The binder, a nanobody, covered a surface of a bacterial N6-adenine methyltransferase made mostly of loops, with a few residues from helices and a strand. The patch was largely polar, with some aromatic side chains among its amides and charges.

Target sequence: MQENHKNEQYFFNEKSQKELTGFLGNFNSICCLCTPSLGTHLESAKNNFTILDIDKRFENSKYFKFYDINKPRWLDHTFEVIICDPPFFNISLSTLFKAIRQLSHNNFEQKVMISYLSRRSNNIVNTFSKFNLNQSGYFPTYKTVQNCEKNDIEFFSNFKVNINQKD

Starting nanobody: QVQLQESGGGLVQAGGSLRLSCAASGRTDILTVMAWFRQTPGKEREFVAAINLNDDETLYADSVKGRLTISRGNAKNTVSLQMNVLKPDDTAVYYCAATRKGSPSEYLYWGQGTQVTVSS

Co-folded model of the target and the binder:
Amino acid sequence: MQENHKNEQYFFNEKSQKELTGFLGNFNSICCLCTPSLGTHLESAKNNFTILDIDKRFENSKYFKFYDINKPRWLDHTFEVIICDPPFFNISLSTLFKAIRQLSHNNFEQKVMISYLSRRSNNIVNTFSKFNLNQSGYFPTYKTVQNCEKNDIEFFSNFKVNINQKD
Amino acid sequence: QVQLQESGGGLVQAGGSLRLSCAASGRTDILTVMAWFRQTPGKEREFVAAINLNDDETLYADSVKGRLTISRGNAKNTVSLQMNVLKPDDTAVYYCAATRKGSPSEYLYWGQGTQVTVSS
């Protein structure tokens, strides 16, 4: 499936998808917000999950629900973990916070993982202070975008992200 | 453990009002969010309203906004759902639910439900 770069859609590469799906397999229910390619990889692992995105090419999944993060709303159920790879140049952190707050039903103990520019860590930590997000130390890699010092993407989380453990 | 018990359901005419109550017992100091859900036969359970027990911030489904109000009882382990201008579509079993500290944000505790029937 082709990436839609006009919508800032970039997919994780196979290495990172395997790392993330392996880690996420430890949870009973997962919300994939703005990361539908990762969500479809979870389908093969048979986890209980929901895919929230505006890209209707993913409608073939029974776990897909159309969701516009610019028109944030709640769902009738909540999730053990919300993982998000947002279009952060097109979506403000304030808008993202409003969406995740509603998805959690205002429960700030909601486990959250959000990929964001590592060099802008203060912005996301401050905006998500109620969720207590911090740098997780996990840097995913993408299919068509190379990481560099200026554009390093890191997951921020409020729980321990155990990926790439030492031997 | 935590137990939740709903009360206040019943039969009411369209346009009328009811007040539901949910009493929590047991280890209630660990609760973080309390919410109301409702379910009609043959349909999936739907979210109605939630209140965060730390800051009293509320969240409502669009279908009930302005008609239903969730609130805390006095410094007790009780939340209420004031239901005004009731419609036949509000007929359902109403459930109280709660989340806890130190767990995933999933609703772990549920009451048995109270029937609300709105006659036309």
């Amino acid at each position: 499936m082709q990436e839609n770069h006009k919508n800032e859609q970039y997919f994780f590469n196979e290495k990172s998808q395997k790392e993330l799906t392996g880690f996420l397999g430890n949870f009973n229910s997962i919300c994939c917000l703005c990361t539908p390619s990762l969500g479809t990889h979870l389908e093969s692992a048979k986890n209980n999950f929901t895919i929230l995105d505006i890209d209707k090419r993913f409608e073939n999944s029974k776990y897909f629900k159309f969701y516009d993060i610019n028109k944030p709303r709640w769902l009738d159920h909540t999730f053990e973990v919300i993982i998000c790879d947002p279009p952060f140049f097109n979506i403000s952190l304030s808008t993202l916070f409003k969406a995740i707050r509603q998805l959690s039903h205002n429960n700030f103990e909601q486990k959250v993982m959000i990929s964001y520019l590592s060099r802008r860590s203060n912005n996301i930590v401050n905006t998500f202070s109620k969720f207590n997000l911090n740098q997780s130390g996990y840097f995913p890699t993408y299919k068509t975008v190379q990481n560099c010092e200026k554009n390093d993407i890191e997951f921020f989380s409020n729980f321990k992200v155990n990926i790439n453990q030492k031997d | 453990q935590v137990q939740l018990q709903e009360s206040g359901g019943g039969l009411v005419q369209a346009g009328g009002s009811l007040r539901l109550s949910c009493a929590a017992s047991g280890r209630t100091d660990i609760l973080t969010v309390m919410a109301w859900f409702r379910q009609t036969p043959g349909k999936e359970r739907e979210f109605v309203a939630a209140i965060n027990l730390n800051d009293d911030e509320t969240l409502y489904a669009d279908s009930v906004k302005g008609r239903l109000t969730i609130s805390r009882g006095n410094a007790k382990n009780t939340v209420s759902l004031q239901m005004n201008v009731l419609k036949p579509d509000d007929t359902a079993v109403y459930y109280c639910a709660a989340t806890r500290k130190g767990s995933p944000s999933e609703y772990l505790y549920w009451g048995q439900g109270t029937q609300v029937t709105v006659s036309s």

All structures and binding effects described here were predicted by computation, and none was measured. Numbering runs sequentially along each chain rather than by an antibody scheme, and residues belong to the binder unless marked as the target's.

In the starting model, framework residues Phe47, Ala61 and Asp62 gathered around target Trp74. Of the three binding loops, CDR1 rested Val33 against target Asn107, CDR2 formed salt bridges with target Arg101 and Lys130, and CDR3 reached target Thr78, Glu80, His105, Asn107, Glu109 and Gln110. Each mutant was built from, and compared with, the best design so far, called the incumbent.

## Mutant 1

With Thr32→Ile/Gly102→Ala/Ser105→Thr, predicted affinity was far lower. In the incumbent, Thr32 only grazed the target, Gly102 made a backbone hydrogen bond to target Glu109, and Ser105 hydrogen-bonded to target Thr78 and Gln110. Each change added bulk, which may have crowded the loops, but the mutant had no reliable pose in which to check this.

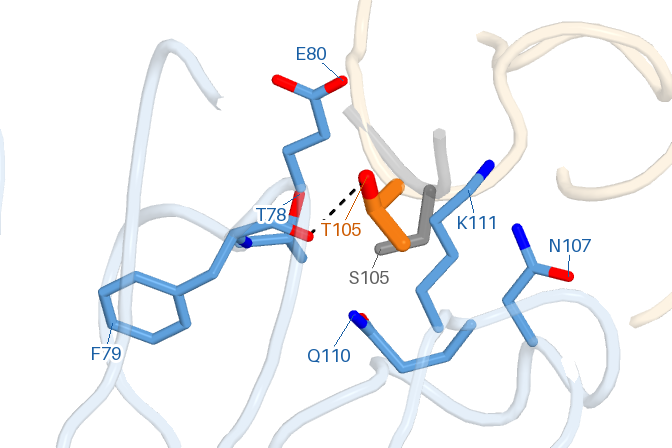
Ser105→Thr near target Thr78, Asn107 and Gln110, with the old side chain gray, the new one orange and target residues blue. Here and below, any dashes link polar atoms that lie close in one sampled model; the description keeps to bonds found in a majority of the models.

## Mutant 2

Arg100→Tyr was predicted to impair binding severely. This CDR3 arginine had only brushed target Glu109, and the mutant could not be placed with confidence, so the contacts do not explain the loss. The positive charge may have helped near the glutamate, or the side chain may have supported the loop's shape.

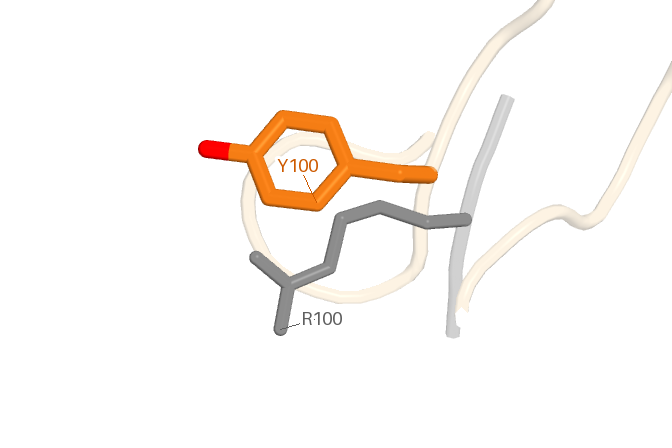
Arg100→Tyr, with no target residue near enough to be drawn.

## Mutant 3

The modelled interface deteriorated sharply with Asp55→Tyr/Glu106→Phe/Tyr107→His. Asp55 had formed a salt bridge with target Lys130, Glu106 had skimmed target Thr78, and Tyr107 had both lain against target His105 and hydrogen-bonded to it. No dependable pose emerged. A neutral tyrosine cannot keep a salt bridge, though that was only one possible cost.

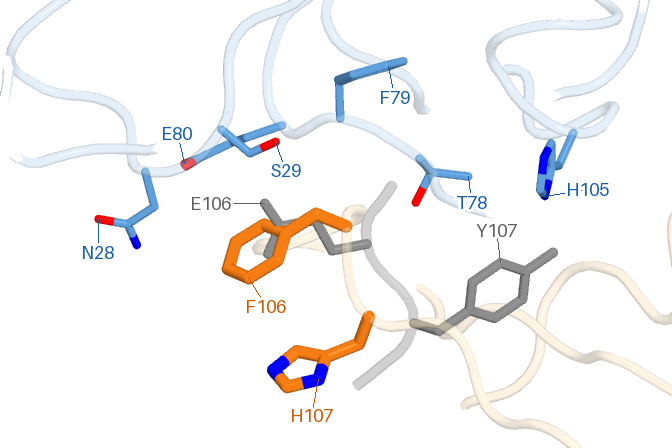
Glu106→Phe/Tyr107→His beside target Thr78, Phe79 and His105.

## Mutant 4

Val33→Gln/Asp55→Gln/Arg100→Asn was predicted to bind much worse. A longer, polar side chain replaced the valine resting on target Asn107, and the charges near target Lys130 and Glu109 disappeared. Amides can hydrogen-bond but cannot form ion pairs, which may have mattered, although the new contacts were uncertain.

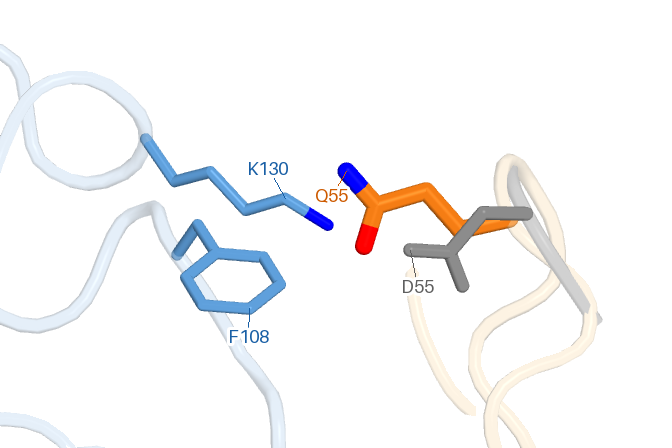
Asp55→Gln laid onto the incumbent's pose, near target Phe108 and Lys130.

## Mutant 5

For Thr32→Pro/Thr58→Val/Thr99→Arg/Tyr107→Arg, predicted affinity was lower. Thr32 and Thr58 had made marginal contact, whereas Thr99 and Tyr107 had hydrogen-bonded to target Asn107 and His105, respectively. Long, charged arginines may have fitted those sites poorly, or proline may have distorted CDR1. No trustworthy pose was available to distinguish these possibilities.

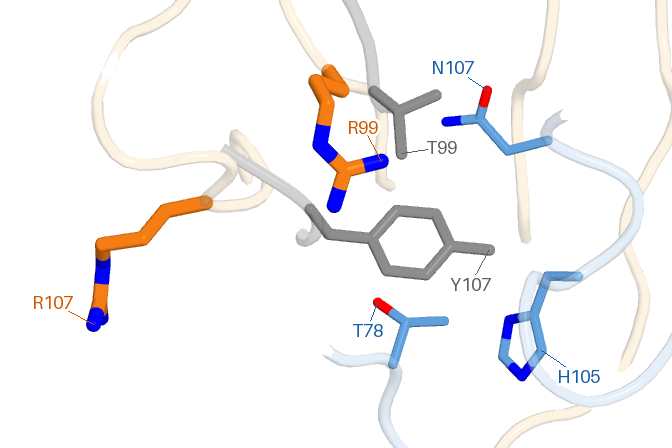
Thr99→Arg/Tyr107→Arg laid onto the incumbent's pose, with target Thr78, His105 and Asn107.

## Mutant 6

Leu59→Ala/Ser105→Leu/Glu106→Asn/Tyr107→Trp was predicted to impair binding greatly. Leu59 had sat against target Gln102 and His105, and alanine offers much less surface for packing. Meanwhile, positions 105 and 107 grew larger and lost their hydroxyls. The binder's placement became uncertain, and no one change could be blamed.

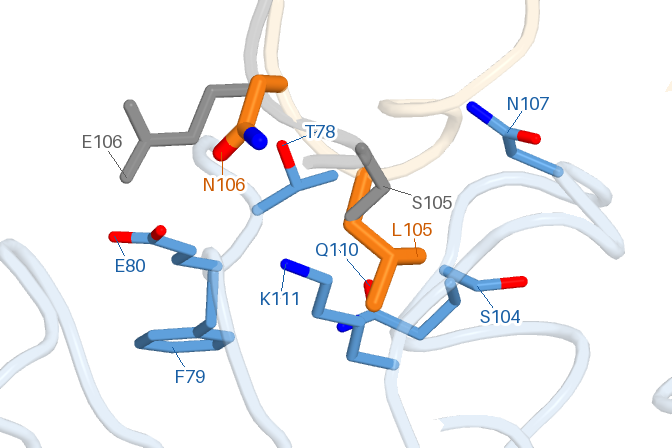
Ser105→Leu/Glu106→Asn overlaid on the incumbent's pose, near target Thr78, Phe79 and Gln110.

## Mutant 7

Thr58→Asn/Leu59→Val/Gly102→Asp/Ser105→Asp gave a much lower predicted affinity. Gly102 had bonded to target Glu109, and Ser105 had lain near target Glu80, so both aspartates entered an already acidic neighbourhood. Repulsion was plausible, as was poorer packing from the shorter side chain at 59, but the model settled on no clear arrangement.

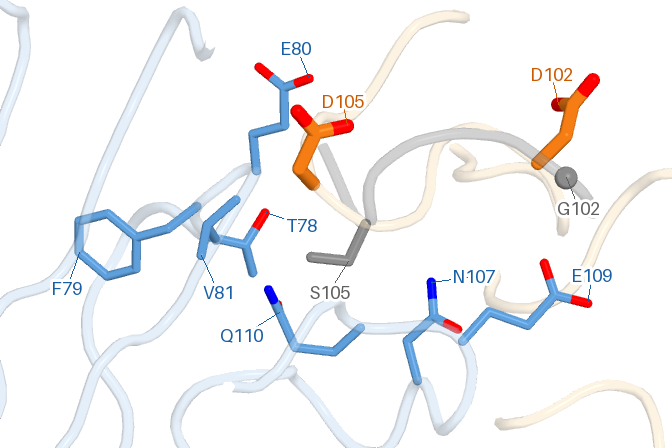
Gly102→Asp/Ser105→Asp overlaid on the incumbent's pose, with target Glu80, Glu109 and Gln110.

## Mutant 8

The mutant carrying Arg100→Tyr/Gly102→Arg/Glu106→His was predicted to bind far worse. The original residues had contacted target Glu109 and Thr78, while their replacements could not be reliably located. Arg100→Tyr had already been very damaging alone, so this result said little about the other two changes.

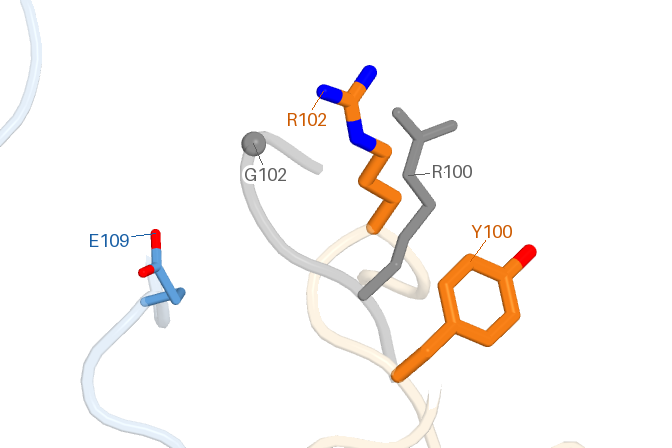
Arg100→Tyr/Gly102→Arg with target Glu109.

## Mutant 9

Under Arg100→Phe/Ser103→Ile/Ser105→Gly/Tyr107→Glu, the modelled interface deteriorated badly. These CDR3 changes removed the ring lying on target His105 and the hydroxyl bonded to target Gln110, and again put an aromatic residue at 100. Ser103 had scarcely met the target. No convincing pose remained, and the individual effects could not be separated.

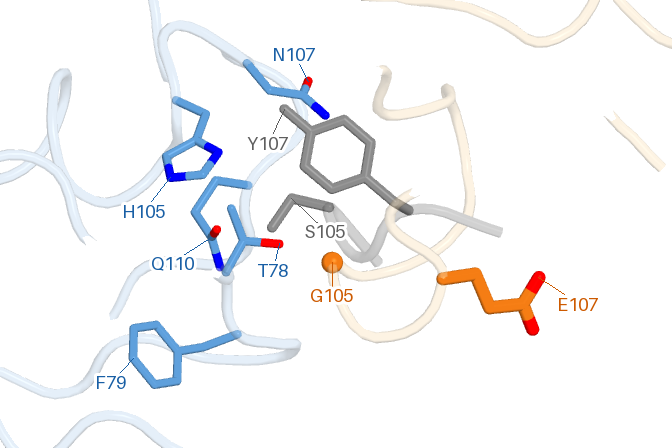
Ser105→Gly/Tyr107→Glu near target Thr78, His105 and Gln110.

## Mutant 10

Thr58→Ile left predicted affinity essentially unchanged, and the starting design remained the incumbent. Both side chains made only glancing contact with target Asn106. Both also branch at the beta carbon, so the result suggested that the shape was tolerated and the hydroxyl contributed little.

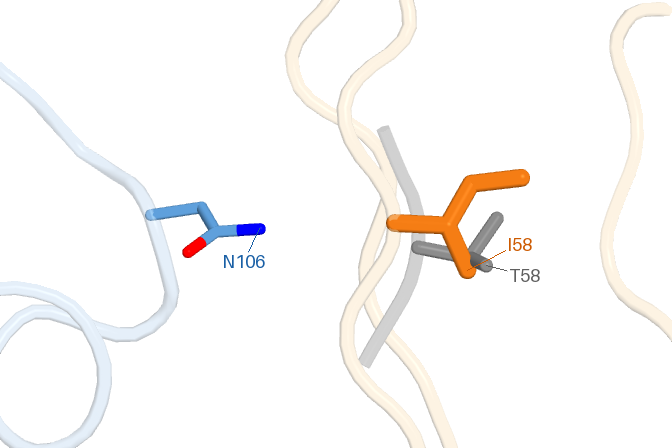
Thr58→Ile next to target Asn106.

## Mutant 11

Asp55→Glu/Ser103→Phe/Tyr107→Phe was predicted to impair binding heavily. Two changes looked conservative, yet one lengthened the acid paired with target Lys130 and the other deleted the hydroxyl beside target His105. The third put a large ring where a small serine had skirted target Glu109. Any could have contributed, and the mutant's contacts were unresolved.

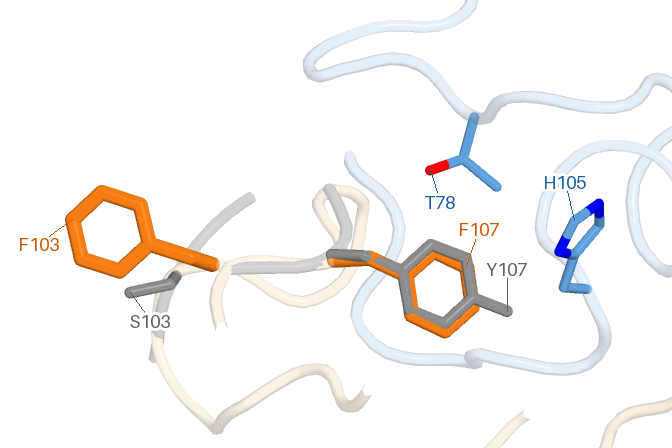
Ser103→Phe/Tyr107→Phe laid onto the incumbent's pose, with target Thr78 and His105.

## Mutant 12

With Thr99→Ile, predicted affinity was far higher, and this mutant became the incumbent. Threonine had hydrogen-bonded to target Asn107, whereas isoleucine packed against it. Elsewhere, Thr58 gained a backbone hydrogen bond to target Asn106, and Ser105 gained a hydrogen bond to target Asn107.

The nonpolar side chain may have seated the binder more snugly on this target loop. A hydrogen bond at an interface largely replaces one with water, so good packing can be worth more, even against a polar residue.

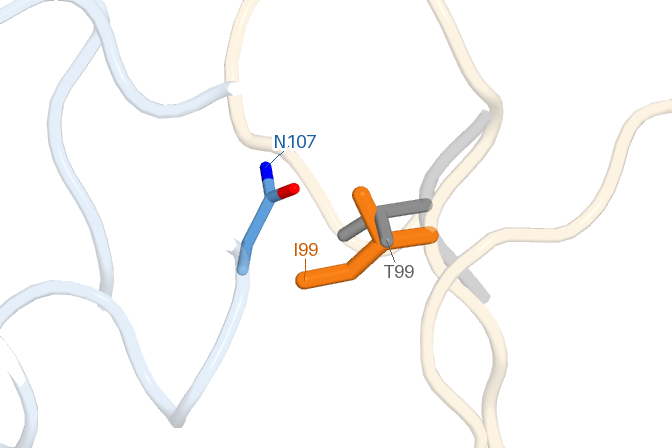
Thr99→Ile beside target Asn107.

## Mutant 13

Adding Asn52→Asp made the modelled interface deteriorate drastically. In CDR2, Asn52 had hydrogen-bonded to the backbone of target Asn106 and leaned on target Phe108. Aspartate has nearly the same shape, but its charged side chain cannot donate a hydrogen bond and is costly to bury. That probably explained the loss, though the mutant yielded no reliable pose.

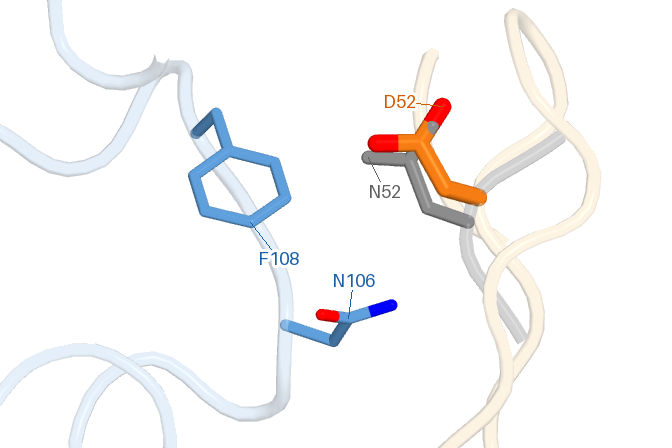
Asn52→Asp with target Asn106 and Phe108.

## Mutant 14

Asn52→Ser/Gly102→Ser/Pro104→Arg/Ser105→Asp was predicted to bind much worse. Serine may have been too short to reach the backbone of target Asn106. Replacing flexible Gly102 and rigid Pro104, which had met target Glu109 and Glu80 respectively, may have reshaped CDR3, and an acid again appeared at 105. With the placement uncertain, these remained conjectures.

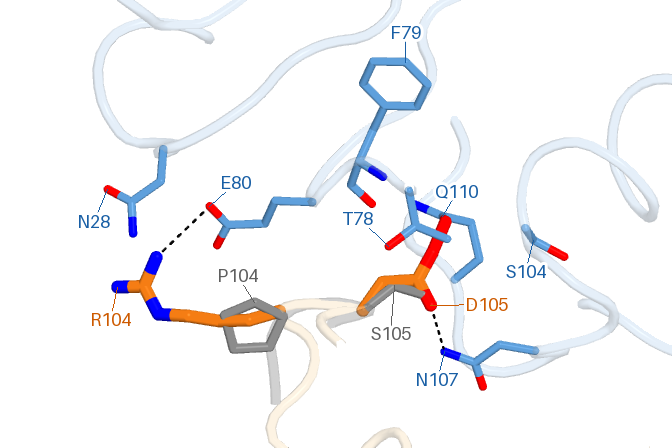
Pro104→Arg/Ser105→Asp near target Thr78, Glu80 and Gln110.

## Mutant 15

Met34→Val/Ser105→Gly/Glu106→Thr was predicted to improve binding, and all three changes joined Ile99 in the incumbent. Gly105 kept the backbone hydrogen bond to target Thr78 but gave up serine's bonds to target Asn107 and Gln110. Thr106 settled against target Phe79, whereas glutamate had only grazed target Thr78. Position 34 had no steady target contact before or after, and Glu57 lost a backbone hydrogen bond to target Asn106.

New packing and less negative charge near target Glu80 may have outweighed the lost bonds, though no change was isolated. Ser105→Gly had also appeared in mutant 9, a reminder that a poor combination does not condemn each of its members.

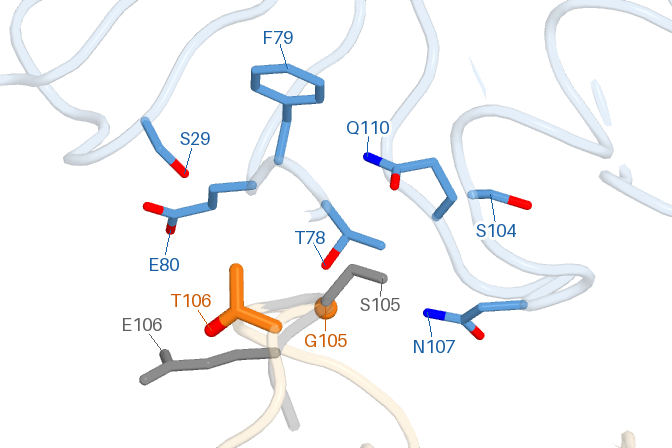
Ser105→Gly/Glu106→Thr among target Thr78, Phe79, Asn107 and Gln110.

## Mutant 16

With Thr32→Val/Asn54→Asp/Glu57→Ser/Lys101→Arg, the modelled interface improved, and all four changes were kept. The binder's Arg101 preserved lysine's packing against target Glu109 and added a salt bridge, a pairing that suits arginine's flat guanidinium group. Ser57 exchanged glutamate's salt bridges with target Arg101 and Lys130 for a hydrogen bond to target Asn106.

Val32 stayed peripheral. Asn54 had made no steady contact, and Asp54 brought a like charge close to target Glu109. The new bonds may have outweighed these apparent costs, but the gain belonged to the set as a whole.

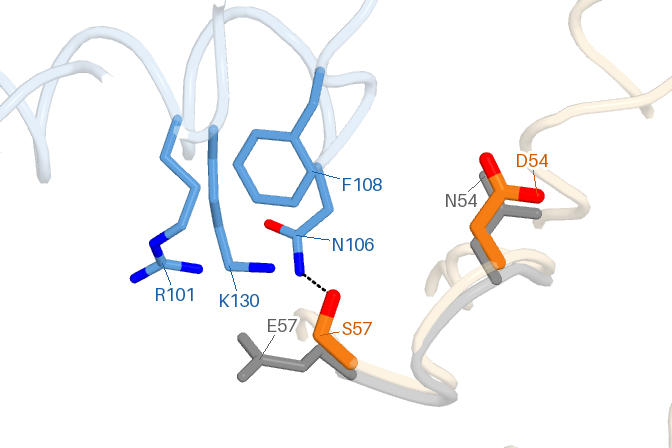
Asn54→Asp/Glu57→Ser near target Arg101, Asn106, Phe108 and Lys130.

## The resulting design

Mutant 16 was the best design overall and was predicted to bind far better than the start. It carried Thr32→Val/Met34→Val/Asn54→Asp/Glu57→Ser/Thr99→Ile/Lys101→Arg/Ser105→Gly/Glu106→Thr.

Final sequence: QVQLQESGGGLVQAGGSLRLSCAASGRTDILVVVAWFRQTPGKEREFVAAINLDDDSTLYADSVKGRLTISRGNAKNTVSLQMNVLKPDDTAVYYCAAIRRGSPGTYLYWGQGTQVTVSS

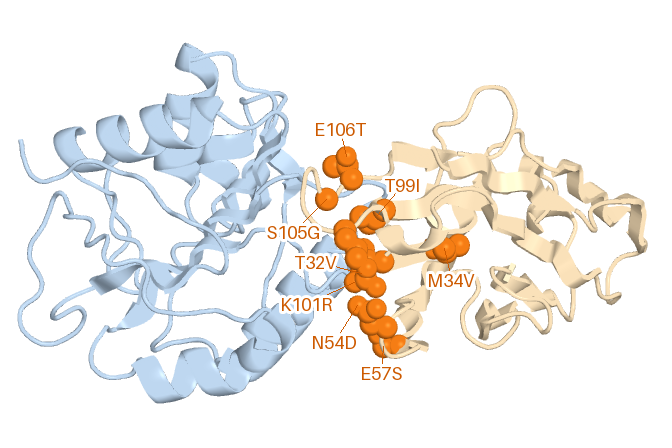
The final complex, with the target pale blue, the binder pale orange and side chains that differ from the start as orange spheres.

The predictions favored a close fit around the target loop from His105 to Glu109. Single changes gave the firmest evidence: nonpolar isoleucine at binder position 99 against target Asn107, a neutral amide at 52 for the backbone of target Asn106, and arginine rather than tyrosine at 100. Position 58 accepted threonine or isoleucine.

Combined changes gave weaker support for arginine at 101 facing target Glu109, a small hydrogen-bonding serine at 57, glycine at 105, and threonine at 106 against target Phe79. Every incumbent also kept Phe47 and Ala61 on target Trp74, Leu59 and Tyr107 on target His105, Val33 on target Asn107, Asp55 paired with target Lys130, and Gly102 and Pro104 in CDR3.

The predictions most clearly disfavored aspartate at 52 and tyrosine at 100. More tentatively, since these changes came only in groups, they argued against replacing Asp55 or Tyr107, shortening Leu59, or adding bulk or negative charge at 102 and 105.